The starting nanobody sat with CDR2 against a helical stretch of its target, chloroplastic 30S ribosomal protein 3, while CDR1 bridged that stretch and a loop, and CDR3 reached the strands.

Target: MKLKLKTVSSAHLLAIAVDQMLTATVFMPVTCYYFWPRTDAWNLLKTELESKVWIPISQRKQLLDEATHVINHWQNHAFLLVITGFLCYSS

Starting nanobody: QVQLQESGGGLVQAGGSLRLSCAASGSTDSILYMGWYRQAPGKQRELVAAINSFGNTKYANSVKGRFTISRDNAANTVYLQMNSLKPEDTAVYYCNVAEALDFFSSIDYWGQGTQVTVSS

All structures and binding changes here were computed, not measured. Numbering runs sequentially along each chain, without an antibody scheme.

The nanobody's Y33, A50, N52, N56 and K58 surrounded target F79. Elsewhere, its D29 paired with target R38, its L32 lay against target H12, P37 and W74, and its F103 rested on the strands. All mutations were in the nanobody.

## Mutant 1

S30->G, F54->Y and L101->G came together. S30 had grazed target P37 and R38, F54 had leaned on target I71 and Q75, and L101 had no lasting contact. The mutant was a weaker predicted binder than the start, which remained the baseline. No reliable pose emerged, though the glycines may have loosened CDR1 and CDR3.

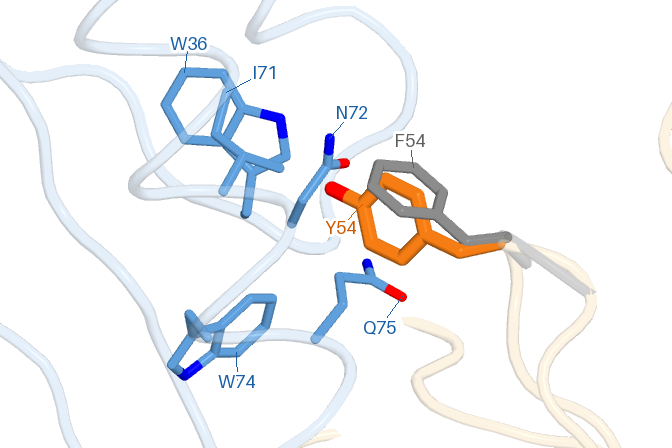
F54->Y overlaid on the starting pose near target I71 and Q75, with the old side chain gray, the new orange and the target blue. In every panel, a dashed line is a polar contact in that particular model; only those that persist from model to model count as bonds in the text.

## Mutant 2

Y33->I replaced a CDR1 ring touching target F79, V82 and I83, and S105->V a CDR3 serine brushing target H12. Predicted binding was looser. Without a dependable pose, the cause stayed unclear.

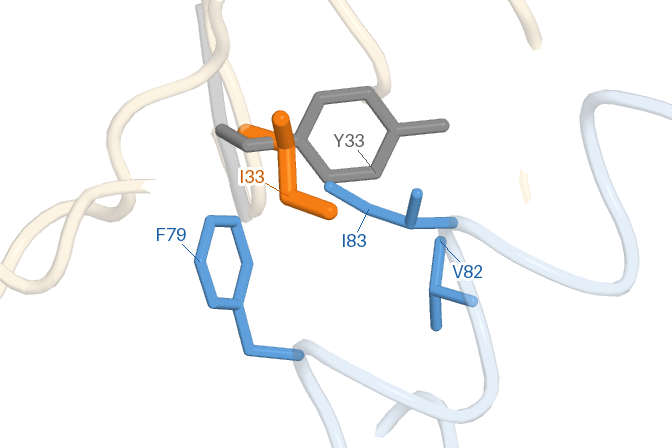
Y33->I beside target F79, V82 and I83.

## Mutant 3

D108->N neutralized a CDR3 residue with no steady target partner. The mutant was expected to bind more avidly and became the baseline. The asparagine found no partner either, so contacts did not explain the gain.

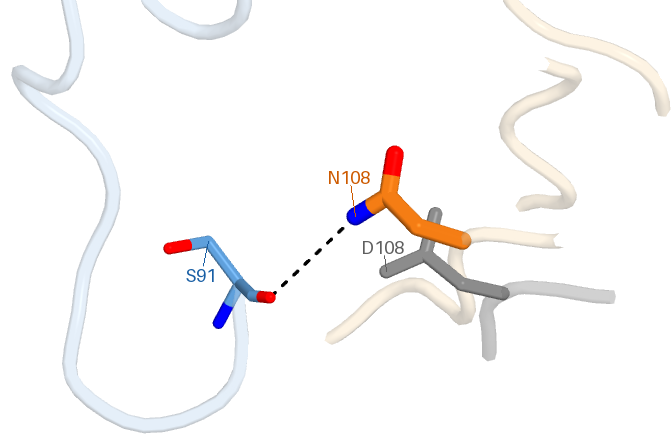
D108->N with target S91.

## Mutant 4

D29->A removed the CDR1 carboxylate paired with target R38, while S105->G trimmed the serine near target H12. Predicted affinity fell. The pose was uncertain, but losing the salt bridge was a plausible contributor.

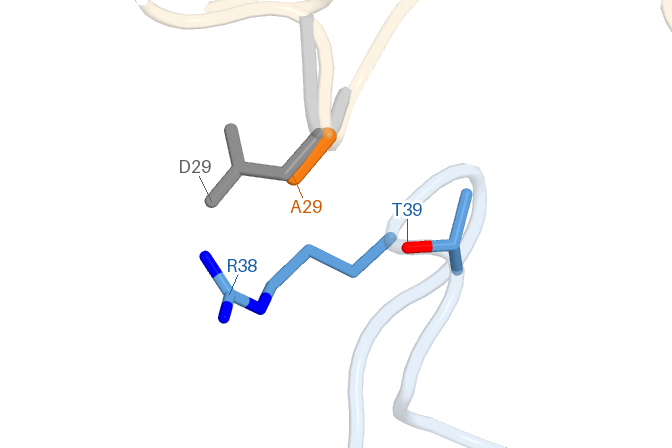
D29->A beside target R38 and T39.

## Mutant 5

F54->N put a small amide where a CDR2 ring had met target I71 and Q75. This gave an equivalent predicted binder and was not kept. The asparagine still touched Q75, suggesting that the ring was dispensable.

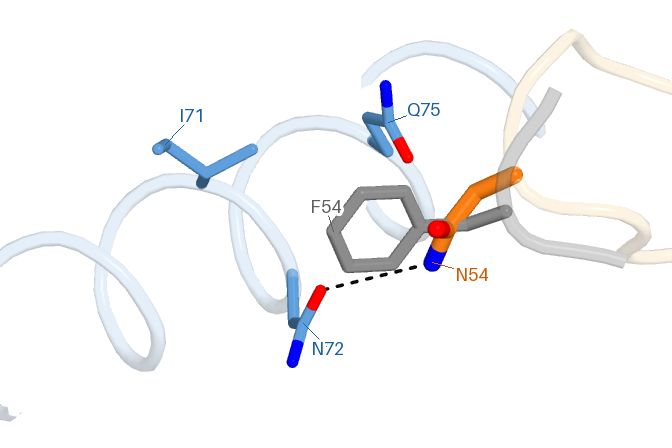
F54->N beside target I71, N72 and Q75.

## Mutant 6

F54->N returned with Y33->N, at the ring covering target F79, V82 and I83, and A98->R, at a CDR3 position without steady contact. Modelled binding was tighter, and all three entered the baseline.

N54 now hydrogen-bonded to target N72 and Q75, N33 kept only target F79, and R98 reached target V82, although F103 stopped packing against target S10. Since F54->N alone had been neutral, the gain probably needed at least one of its companions.

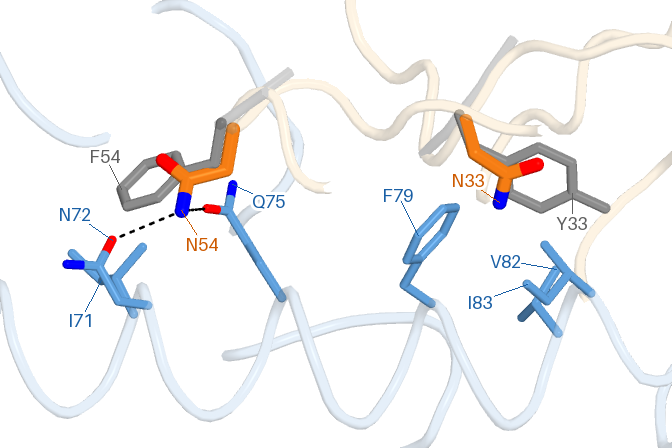
F54->N and Y33->N with target N72, Q75, F79 and V82.

## Mutant 7

In CDR3, E99->L changed a residue with no regular contact, and D102->N one skimming target H12 and L13. The mutant was expected to bind about as well as the baseline, which stood. Contacts were unchanged, suggesting that neither charge mattered much.

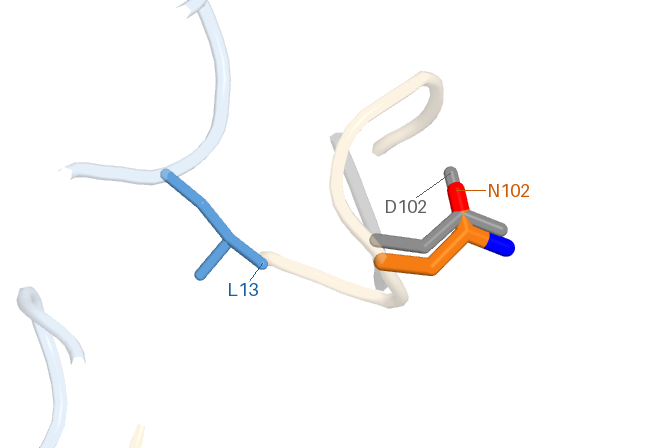
D102->N near target L13.

## Mutant 8

D102->N reappeared with N56->L, at a CDR2 residue that by then touched only target F79. Predicted affinity rose sharply, and both were carried forward.

L56 spread across target N76, F79 and L80. Nearby, N52 and N54 gained hydrogen bonds to target N76, and N54 gained one to the backbone of target N72. N102 stayed peripheral. Leucine was not tested alone, but it plausibly covered the nonpolar patch and seated its polar neighbours better.

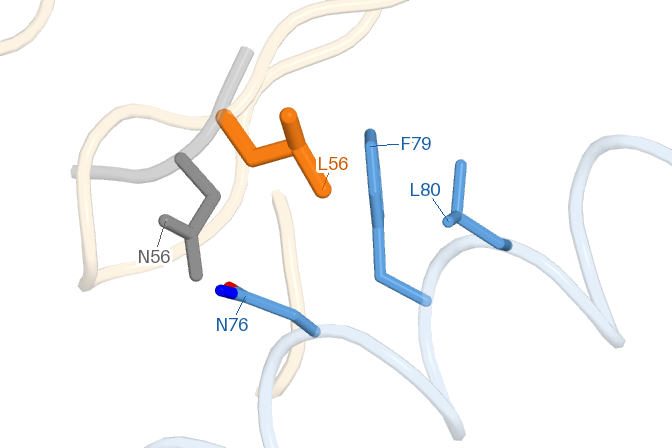
N56->L beside target N76, F79 and L80.

## Mutant 9

K58->D and R98->G shortened long side chains, the first lying on target F79 and I83, the second on target V82. The mutant was a far weaker predicted binder, with no trustworthy pose. Both mutations removed aliphatic surface, and aspartate probably suited this hydrophobic face poorly.

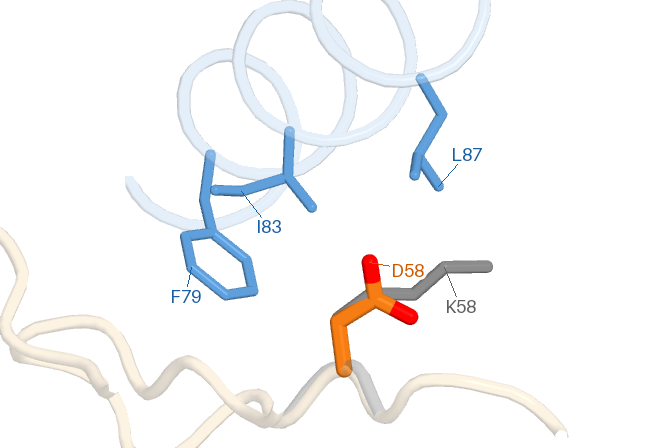
K58->D overlaid on the baseline pose near target F79, I83 and L87.

## Mutant 10

L56->F enlarged the residue on target N76, F79 and L80, and A100->I the CDR3 residue on target P37. Computed binding was much looser. The nanobody could not be placed reliably; either site may have lacked room.

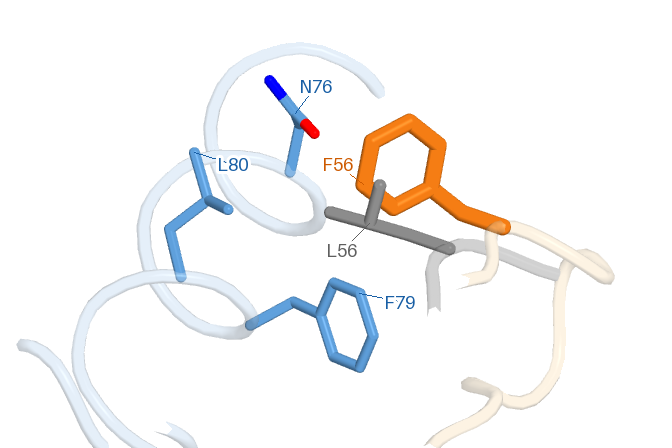
L56->F beside target N76, F79 and L80.

## Mutant 11

S53->Y, F103->L and F104->T came together. S53 had hydrogen-bonded to target Q75, F103 had covered target V8, S9, L13, A15 and F35, and the F104 backbone had bonded to target H12. The mutant was expected to bind less avidly.

L103 kept its backbone bond to target S10 but fell short of target A15 and F35, while Y53 and T104 lost their hydrogen bonds. Any of these losses could have contributed.

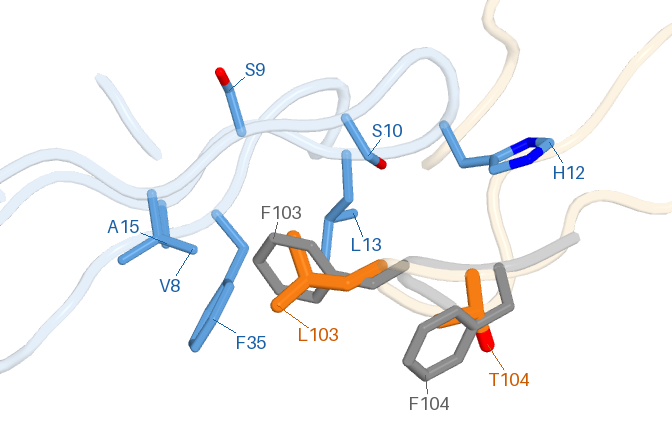
F103->L and F104->T with target H12, L13, A15 and F35.

## Mutant 12

A50->M lengthened a CDR2 residue against target F79 and I83, while F104->H and S106->F altered CDR3 residues hydrogen-bonded to target H12. Predicted affinity dropped steeply. No convincing pose remained, perhaps because methionine or phenylalanine crowded the interface.

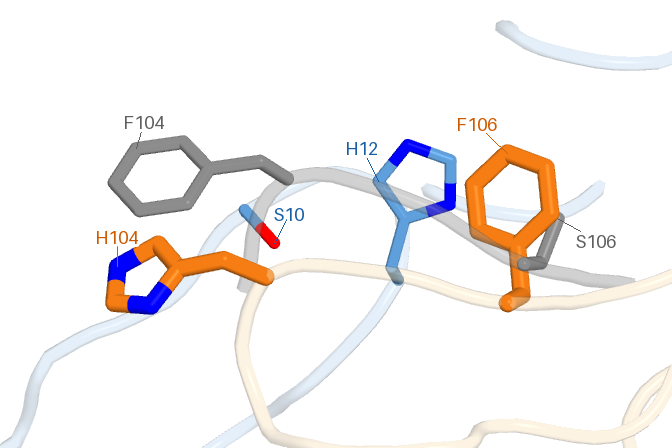
S106->F and F104->H overlaid on the baseline pose near target S10 and H12.

## Mutant 13

L32->Y changed only the CDR1 leucine nestled among target H12, P37 and W74. This made a far weaker predicted binder. Its placement was uncertain, but the site probably could not accommodate a larger ring with a hydroxyl.

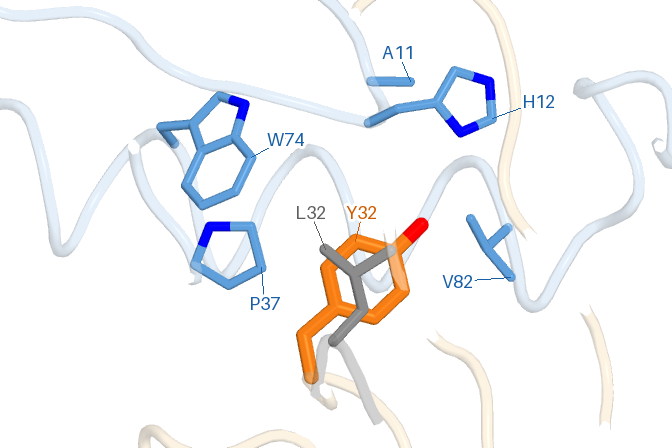
L32->Y among target H12, P37 and W74.

## Mutant 14

I51->L rearranged a CDR2 side chain that scarcely reached target F79. Modelled binding was on par with the baseline, which was retained. Leucine was equally marginal, and F103 lost contact with target A15 at little apparent cost.

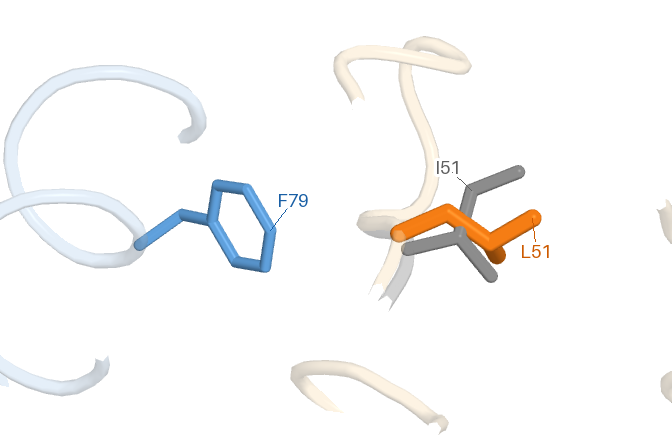
I51->L near target F79.

## Mutant 15

N54->K replaced the amide bonded to target Q75, N76 and the N72 backbone. The mutant was expected to bind far less avidly, and its pose was unresolved. Lysine is longer, charged and unable to accept side-chain hydrogen bonds, so it likely disrupted that network.

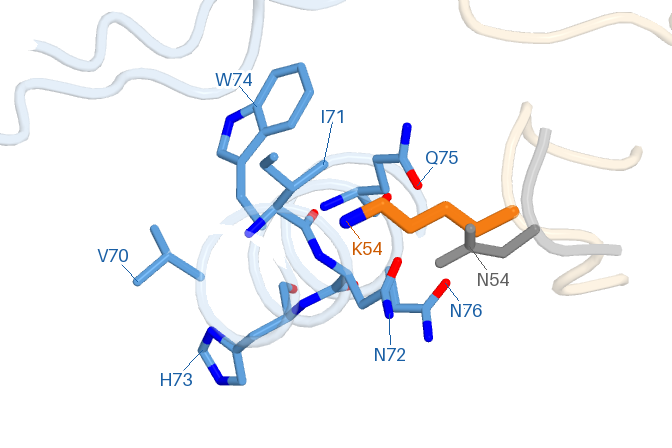
N54->K overlaid on the baseline pose near target N72, Q75 and N76.

## Mutant 16

T57->I changed a CDR2 residue grazing target F79, and R98->W the arginine on target V82. Much predicted affinity was lost.

W98 added target L87, C88 and Y89, but L32 lost target H12, A50 lost target I83, and N52 lost its bond to target N76. The bulky indole may have shifted the nanobody away from more useful contacts.

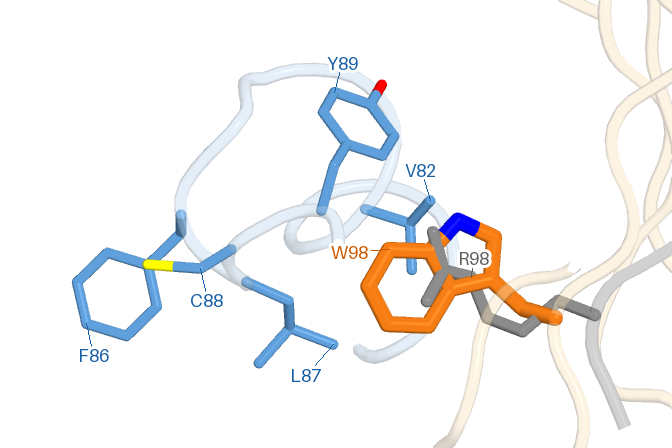
R98->W with target V82, L87, C88 and Y89.

## Mutant 17

N33->G removed a side chain resting on target F79, and I51->V shortened one at that ring's edge. The mutant was a weaker predicted binder. V51 stayed marginal while G33 lost steady contact, making glycine the likelier cause.

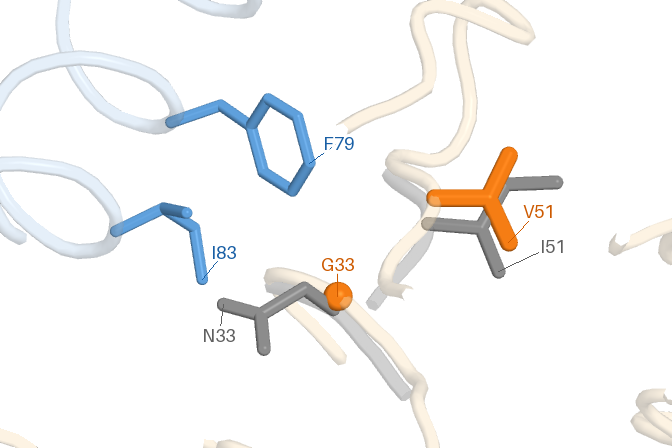
N33->G and I51->V near target F79 and I83.

## Mutant 18

S30->N, at a serine brushing target P37 and R38, accompanied two reversions: L56->N on the helical patch and N102->D near target H12 and L13. Computed binding was far looser.

N56 retreated to target F79 alone, and CDR2 lost the bonds from N52 to target N76 and from N54 to the target N72 backbone, though N54 bonded to that residue's side chain instead. N30 settled against target R38, D29 lost its salt bridge, and D102 stayed peripheral. Both CDR1 and CDR2 may have contributed.

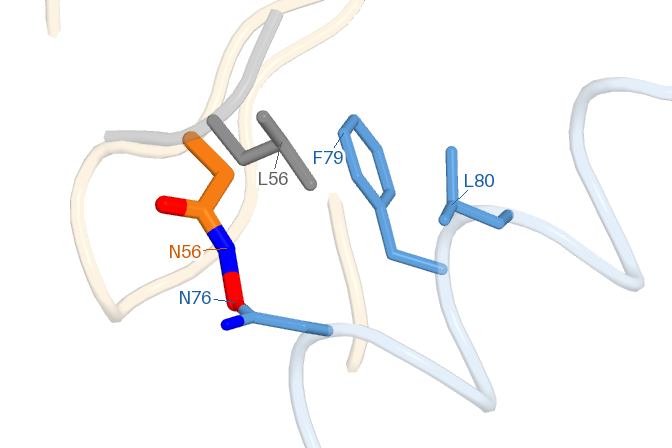
L56->N beside target N76, F79 and L80.

## The final design

Mutant 8 was the best overall, carrying Y33->N, F54->N, N56->L, A98->R, D102->N and D108->N. Its predicted binding far exceeded the start's, with moderate confidence in the modelled interface.

Final nanobody: QVQLQESGGGLVQAGGSLRLSCAASGSTDSILNMGWYRQAPGKQRELVAAINSNGLTKYANSVKGRFTISRDNAANTVYLQMNSLKPEDTAVYYCNVREALNFFSSINYWGQGTQVTVSS

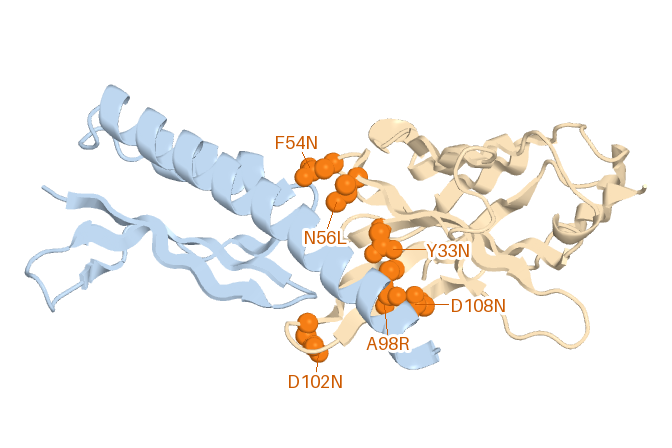
The final complex, with the target pale blue, the nanobody pale orange and the mutated side chains as orange spheres.

The predictions favored nonpolar cover around target F79, L80, V82 and I83, supplied by the nanobody's L56, small A50 and long K58 and R98, with N33 alongside. Against target N72, Q75 and N76, they favored short hydrogen-bonding residues at nanobody positions 52 to 54. Elsewhere they favored keeping leucine at 32, aspartate at 29 opposite target R38, phenylalanine at 103 on the strands, and CDR3's hydrogen bonds to target H12. Asparagine was preferred to aspartate at 108, for no visible reason.

They most clearly disfavored tyrosine at nanobody position 32 and lysine at 54. Less directly, the combined mutants argued against extra bulk at 50, 56, 98, 100 and 106, an acid at 58, and new glycines in the loops.